Mutational analysis of an antibody Fv designed against a ribosome-associated protein

The target is a ribosome-associated protein from the Terrabacteria group, or possibly one domain of it: MDNKILIKNEIRLDQFLKWCRVATTGGQSKYYILNNMVRVNKISENRRSRKLKNGDLVDIENIGSFLVVSRTEDL

The starting Fv comprises heavy and light variable domains: VH: EVQLVQSGAEVKKPGSSVKVSCKASGGSFRNSGISWVRQAPGQGLEWMGGIFIPPGQINYAQKFQGRVTITADESTSTAYMELSSLRSEDTAVYYCAREDYTDDEFLTGFLSWGQGTLVTVSS VL: NFMLTQPHSVSESPGKTVTISCTRSSGSIGINDVYWYQQRPGSAPTTVIYRNTERPSGVPDRFSGSIDSSSNSASLTISGLKTEDEADYYCQSFDPSSLVNVFGGGTKLTVL

The site spans target strand residues Asn3 to Ile7 and Ile63, helical residues Lys18 and Trp19, and loop residues Lys8, Arg21, Val22 and Thr24. Binder residues are marked heavy or light, and all others belong to the target; numbering is sequential along each chain. All structures are modeled, and the binding effects estimated from them have not been tested experimentally. Each round modifies the current lead, initially the starting Fv.

Round 1. Light F94M replaces a phenylalanine that rests against target Arg21. The mutation is predicted to impair binding severely. The variant cannot be placed reliably on the target, which suggests that a flexible methionine supports the arginine less well than a flat ring.

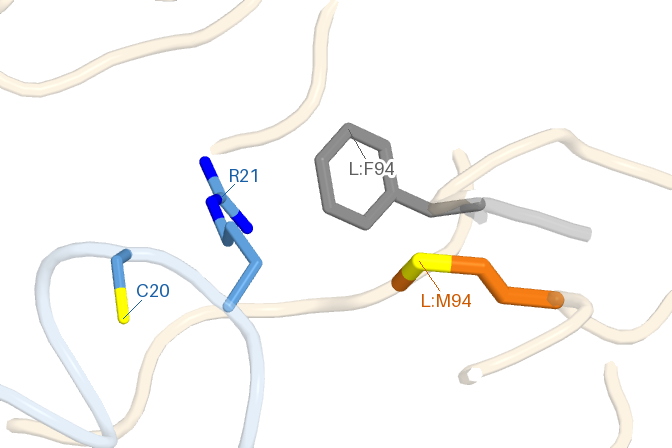
Light F94M, with the old side chain in gray, the new one in orange, and target Cys20 and Arg21 in blue. These views use one predicted model apiece and draw its polar contacts as dashes; the description keeps to bonds found in a majority of the models.

Round 2. Heavy D100E + light F94L alters an aspartate with no stable target contact and the ring beside Arg21. A large reduction in affinity is expected, and the binding mode becomes uncertain. Hydrophobicity alone may be insufficient at light 94, although the heavy mutation could contribute.

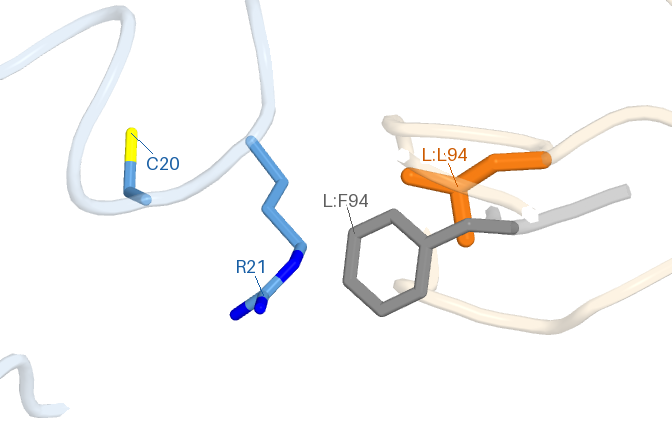
Light F94L near target Cys20 and Arg21.

Round 3. Light D33H exchanges an aspartate that only grazes target Thr24. Binding is predicted to be greatly impaired, with no dependable model of the complex. So marginal a contact does not explain the loss; the missing charge or added bulk may matter.

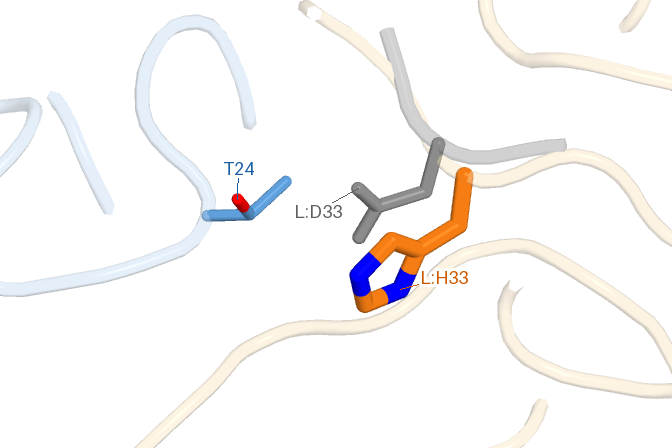
Light D33H beside target Thr24.

Round 4. Light F94R + S97L changes the ring against Arg21 and a serine whose backbone hydrogen-bonds to target Asn3. The pair is expected to reduce affinity sharply. New contacts cannot be assigned; repulsion between the introduced arginine and Arg21 is plausible, but neither mutation is tested alone.

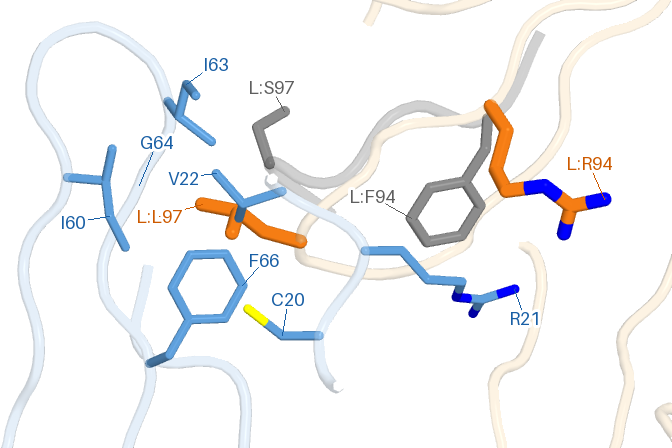
Light F94R + S97L overlaid on the earlier pose, with target residues including Arg21, Val22 and Ile63.

Round 5. Heavy Q57Y replaces a glutamine that hydrogen-bonds to the backbone of target Lys4 and Leu6. The prediction is a major impairment of binding, without a well-defined complex. An amide can both donate and accept hydrogen bonds along a strand edge, in a geometry that tyrosine probably cannot reproduce.

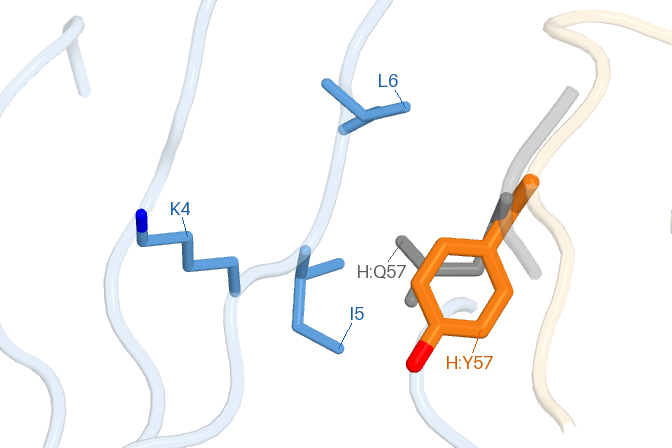
Heavy Q57Y alongside target Lys4, Ile5 and Leu6.

Round 6. Heavy L107Y enlarges a leucine at the fringe of contact with Arg21. Predicted affinity is essentially unchanged, and the mutation is not retained. The tyrosine makes no persistent target contact, which probably explains why it is tolerated.

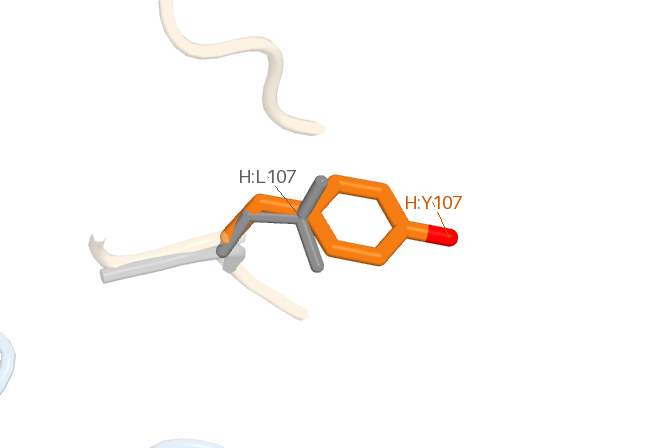
Heavy L107Y, with no target residue near enough to be drawn.

Round 7. Light F94G + L99F removes the side chain against Arg21 and enlarges a leucine lying on target Asn3 and Ile5. Together they are predicted to impair binding strongly, and no reliable placement emerges. A cavity beside the arginine, crowding at the strand, or both could be responsible.

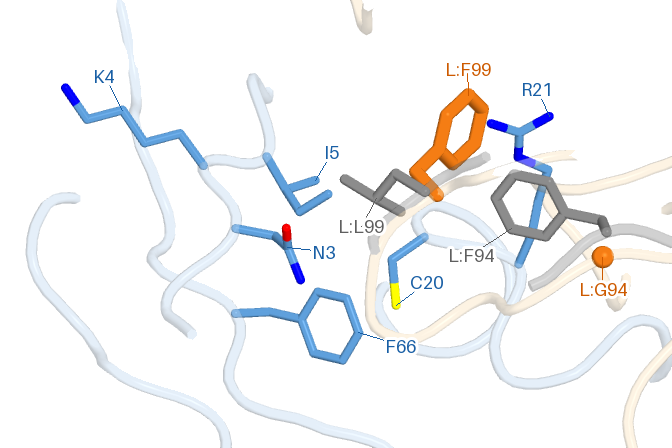
Light F94G + L99F overlaid on the earlier pose, with target residues including Asn3, Ile5 and Arg21.

Round 8. Heavy Q57I + light F94S replaces both the amide bonded to the Lys4 and Leu6 backbone and the ring on Arg21. Affinity is expected to fall steeply. The new interface is unresolved, but isoleucine lacks hydrogen-bonding groups and serine offers little packing surface, so either could contribute.

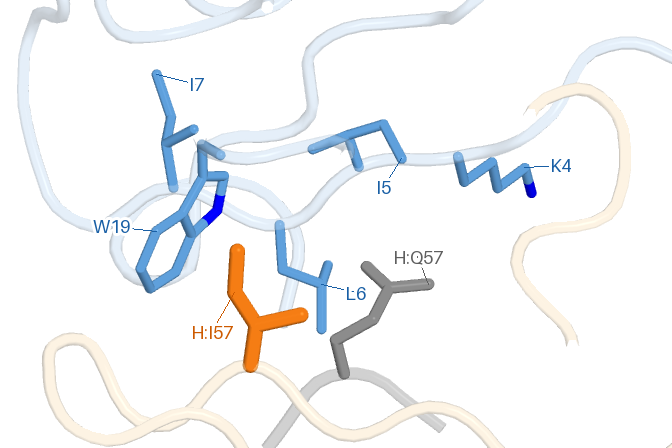
Heavy Q57I near target Lys4 to Ile7 and Trp19.

Round 9. Heavy Y101R + light S97R changes a tyrosine packed against target Trp19 and the serine whose backbone engages Asn3. This combination is predicted to impair binding and leaves the docking uncertain. Lost aromatic packing may be the cause, as may extra positive charge at an already basic site.

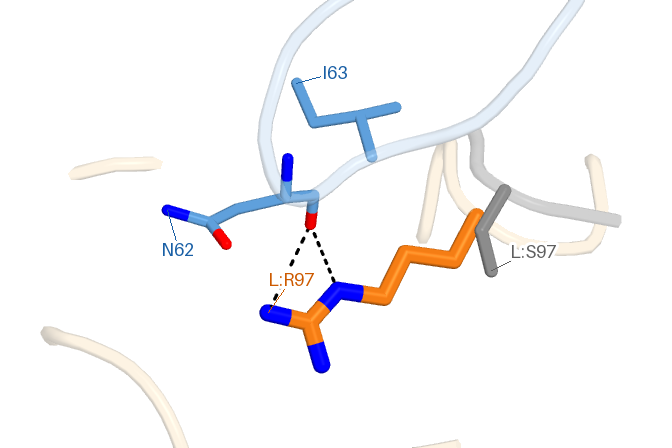
Light S97R near target Asn62 and Ile63.

Round 10. Light P96D + S97N replaces a proline seated on target Val22 and Ile63, along with the adjacent serine bonded to Asn3. Much reduced affinity is expected, and the modeled orientation is unreliable. A carboxylate probably suits this nonpolar patch poorly, though its effect cannot be separated from that of the asparagine.

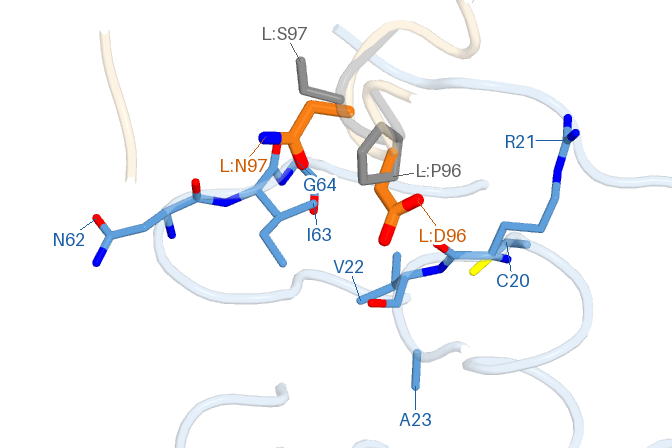
Light P96D + S97N overlaid on the earlier pose, with target residues including Val22, Asn62 and Ile63.

Round 11. Heavy E105S shortens a glutamate that just reaches Thr24. It is predicted to impair binding severely, with no trustworthy complex, so the starting Fv is still the current lead. The contacts offer no explanation, although, as in round 3, an acidic group is lost near a basic surface.

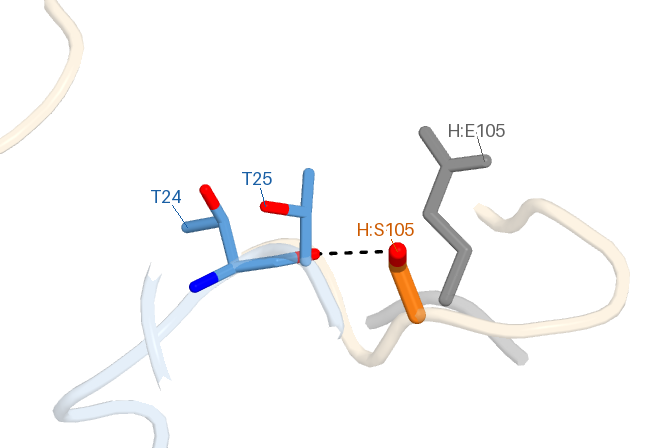
Heavy E105S near target Thr24 and Thr25.

Round 12. Heavy F52L + P55V alters a phenylalanine against Arg21 and a proline against Leu6 and Trp19. The pair is predicted to improve binding, and the variant becomes the current lead. Heavy Leu52 has no steady partner on the target, whereas heavy Val55 keeps the proline's contacts, reaches Lys8 and hydrogen-bonds through its backbone to Arg71. Replacing proline frees a backbone NH and may let the loop settle better, but the benefit cannot be assigned to either mutation alone.

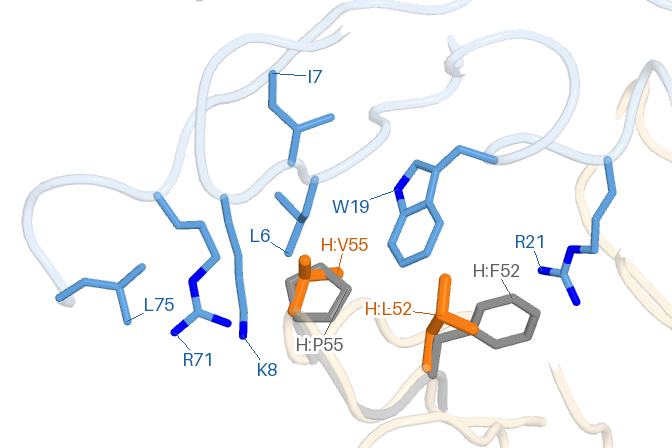
Heavy F52L + P55V with target residues including Leu6, Lys8, Trp19, Arg21 and Arg71.

Round 13. Light N32K replaces an asparagine that, in the current lead, hydrogen-bonds to the Arg21 backbone. The mutation is expected to reduce affinity and is dropped. The lysine nevertheless bonds to Thr24 and to the backbone of Arg21 and Val22. The cost of bringing positive charge near Arg21 may outweigh these interactions.

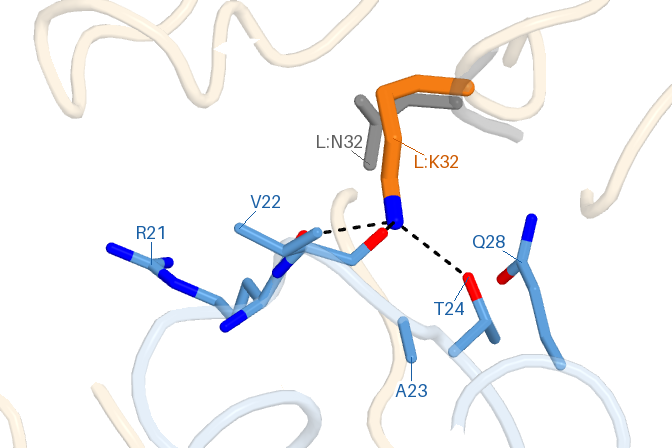
Light N32K with target Arg21 to Thr24 and Gln28.

Round 14. Light N32Y exchanges the same backbone-binding asparagine for an aromatic residue. Impaired binding is again predicted, and the current lead stands. The tyrosine leans on Val22 but loses the hydrogen bond, suggesting that packing does not compensate for a polar contact here.

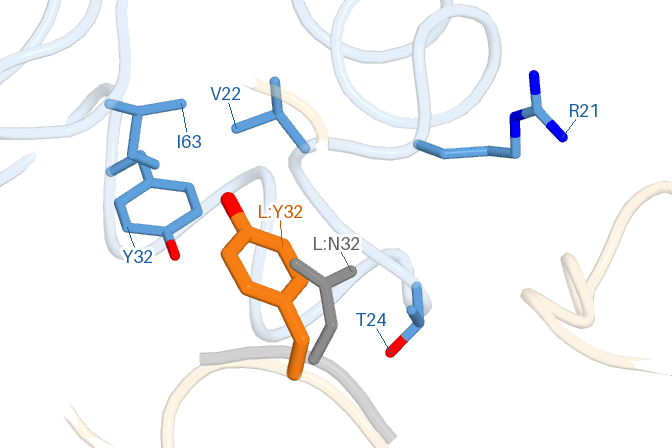
Light N32Y with target residues including Arg21, Val22 and Ile63.

Round 15. Heavy P54L replaces a proline in contact with Trp19. It is expected to enhance affinity and is carried forward. The leucine packs against Lys8 instead, while light Asp33 gains a hydrogen bond to Thr24. Contact with the lysine's aliphatic stem, together with a small adjustment across the interface, may account for the gain.

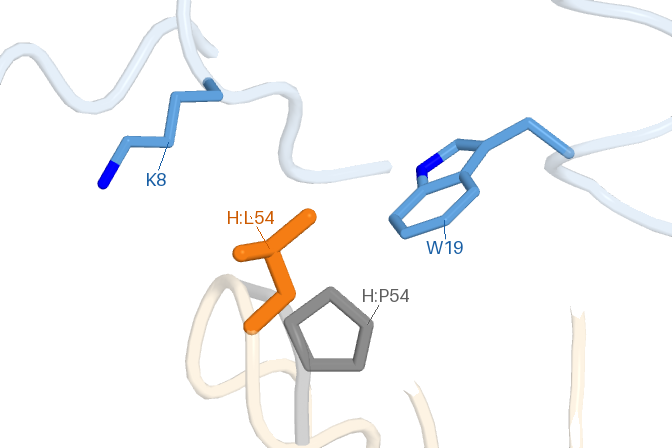
Heavy P54L with target Lys8 and Trp19.

Round 16. Heavy Q57V removes the glutamine that still bonds to the Lys4 and Leu6 backbone and now also packs against Leu6. Predicted binding is drastically impaired, and the variant, which has no well-supported bound structure, is discarded. Like tyrosine and isoleucine, valine lacks the amide that this strand appears to require.

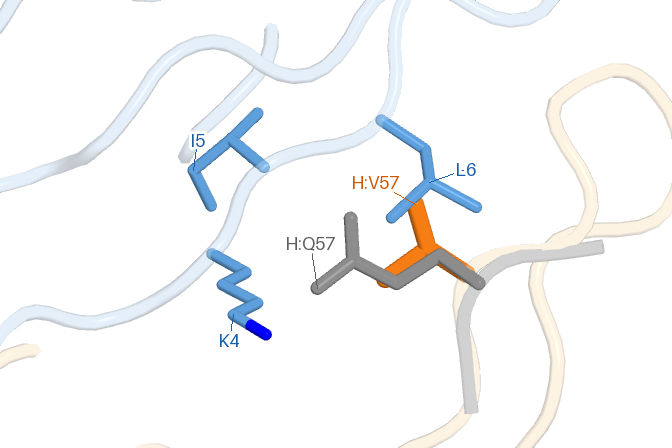
Heavy Q57V overlaid on the earlier pose, with target Lys4, Ile5 and Leu6.

Round 17. Light N32Q lengthens an asparagine that now only brushes Arg21 and Val22. The mutation is predicted to improve binding and is kept. The glutamine hydrogen-bonds to the Val22 backbone, and Thr24 trades its hydrogen bond with light Asp33 for one with the backbone of light Ile31. A longer neutral amide plausibly reaches the loop without lysine's charge or tyrosine's bulk, although those residues are tested in an earlier lead.

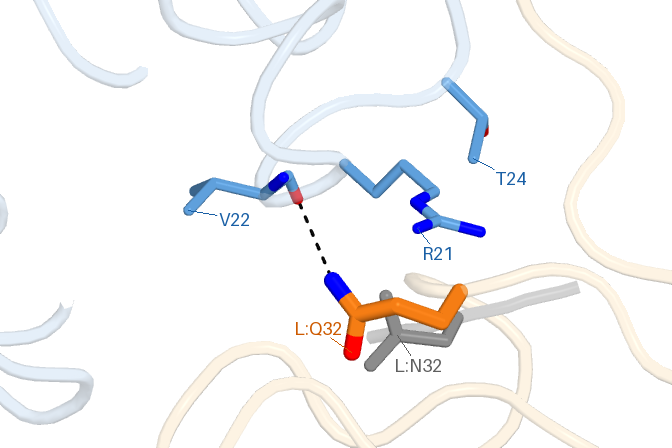
Light N32Q with target Arg21, Val22 and Thr24.

The best design carries heavy F52L + P54L + P55V and light N32Q, and is predicted to bind far better than the starting Fv: VH: EVQLVQSGAEVKKPGSSVKVSCKASGGSFRNSGISWVRQAPGQGLEWMGGILILVGQINYAQKFQGRVTITADESTSTAYMELSSLRSEDTAVYYCAREDYTDDEFLTGFLSWGQGTLVTVSS VL: NFMLTQPHSVSESPGKTVTISCTRSSGSIGIQDVYWYQQRPGSAPTTVIYRNTERPSGVPDRFSGSIDSSSNSASLTISGLKTEDEADYYCQSFDPSSLVNVFGGGTKLTVL

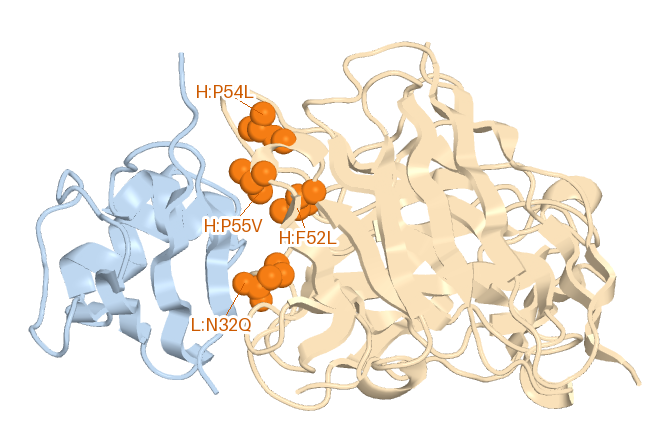
The final complex, with the target in pale blue, the binder in pale orange and the side chains that differ from the start as orange spheres.

The predictions favor a binder that surrounds target Arg21 with an aromatic ring at light 94, a salt bridge from heavy Glu99, and packing from heavy Phe106 and Thr108. Exposed target backbone is best met by glutamine, at heavy 57 for Lys4 and Leu6 and at light 32 for Val22. Branched aliphatic residues at heavy 54 and 55, modeled alongside heavy Leu52, together cover Leu6 to Lys8 and Trp19. Heavy Tyr101 on Trp19, light Pro96 on Val22 and Ile63, and light Ser97 and Leu99 at the N-terminal strand also appear worth keeping, although they are mutated only in pairs. The predictions disfavor losing the light 94 ring or the heavy 57 amide, placing lysine or tyrosine at light 32, and replacing light Asp33 or heavy Glu105 despite their initially marginal contacts. More tentatively, they argue against adding positive charge opposite this basic site.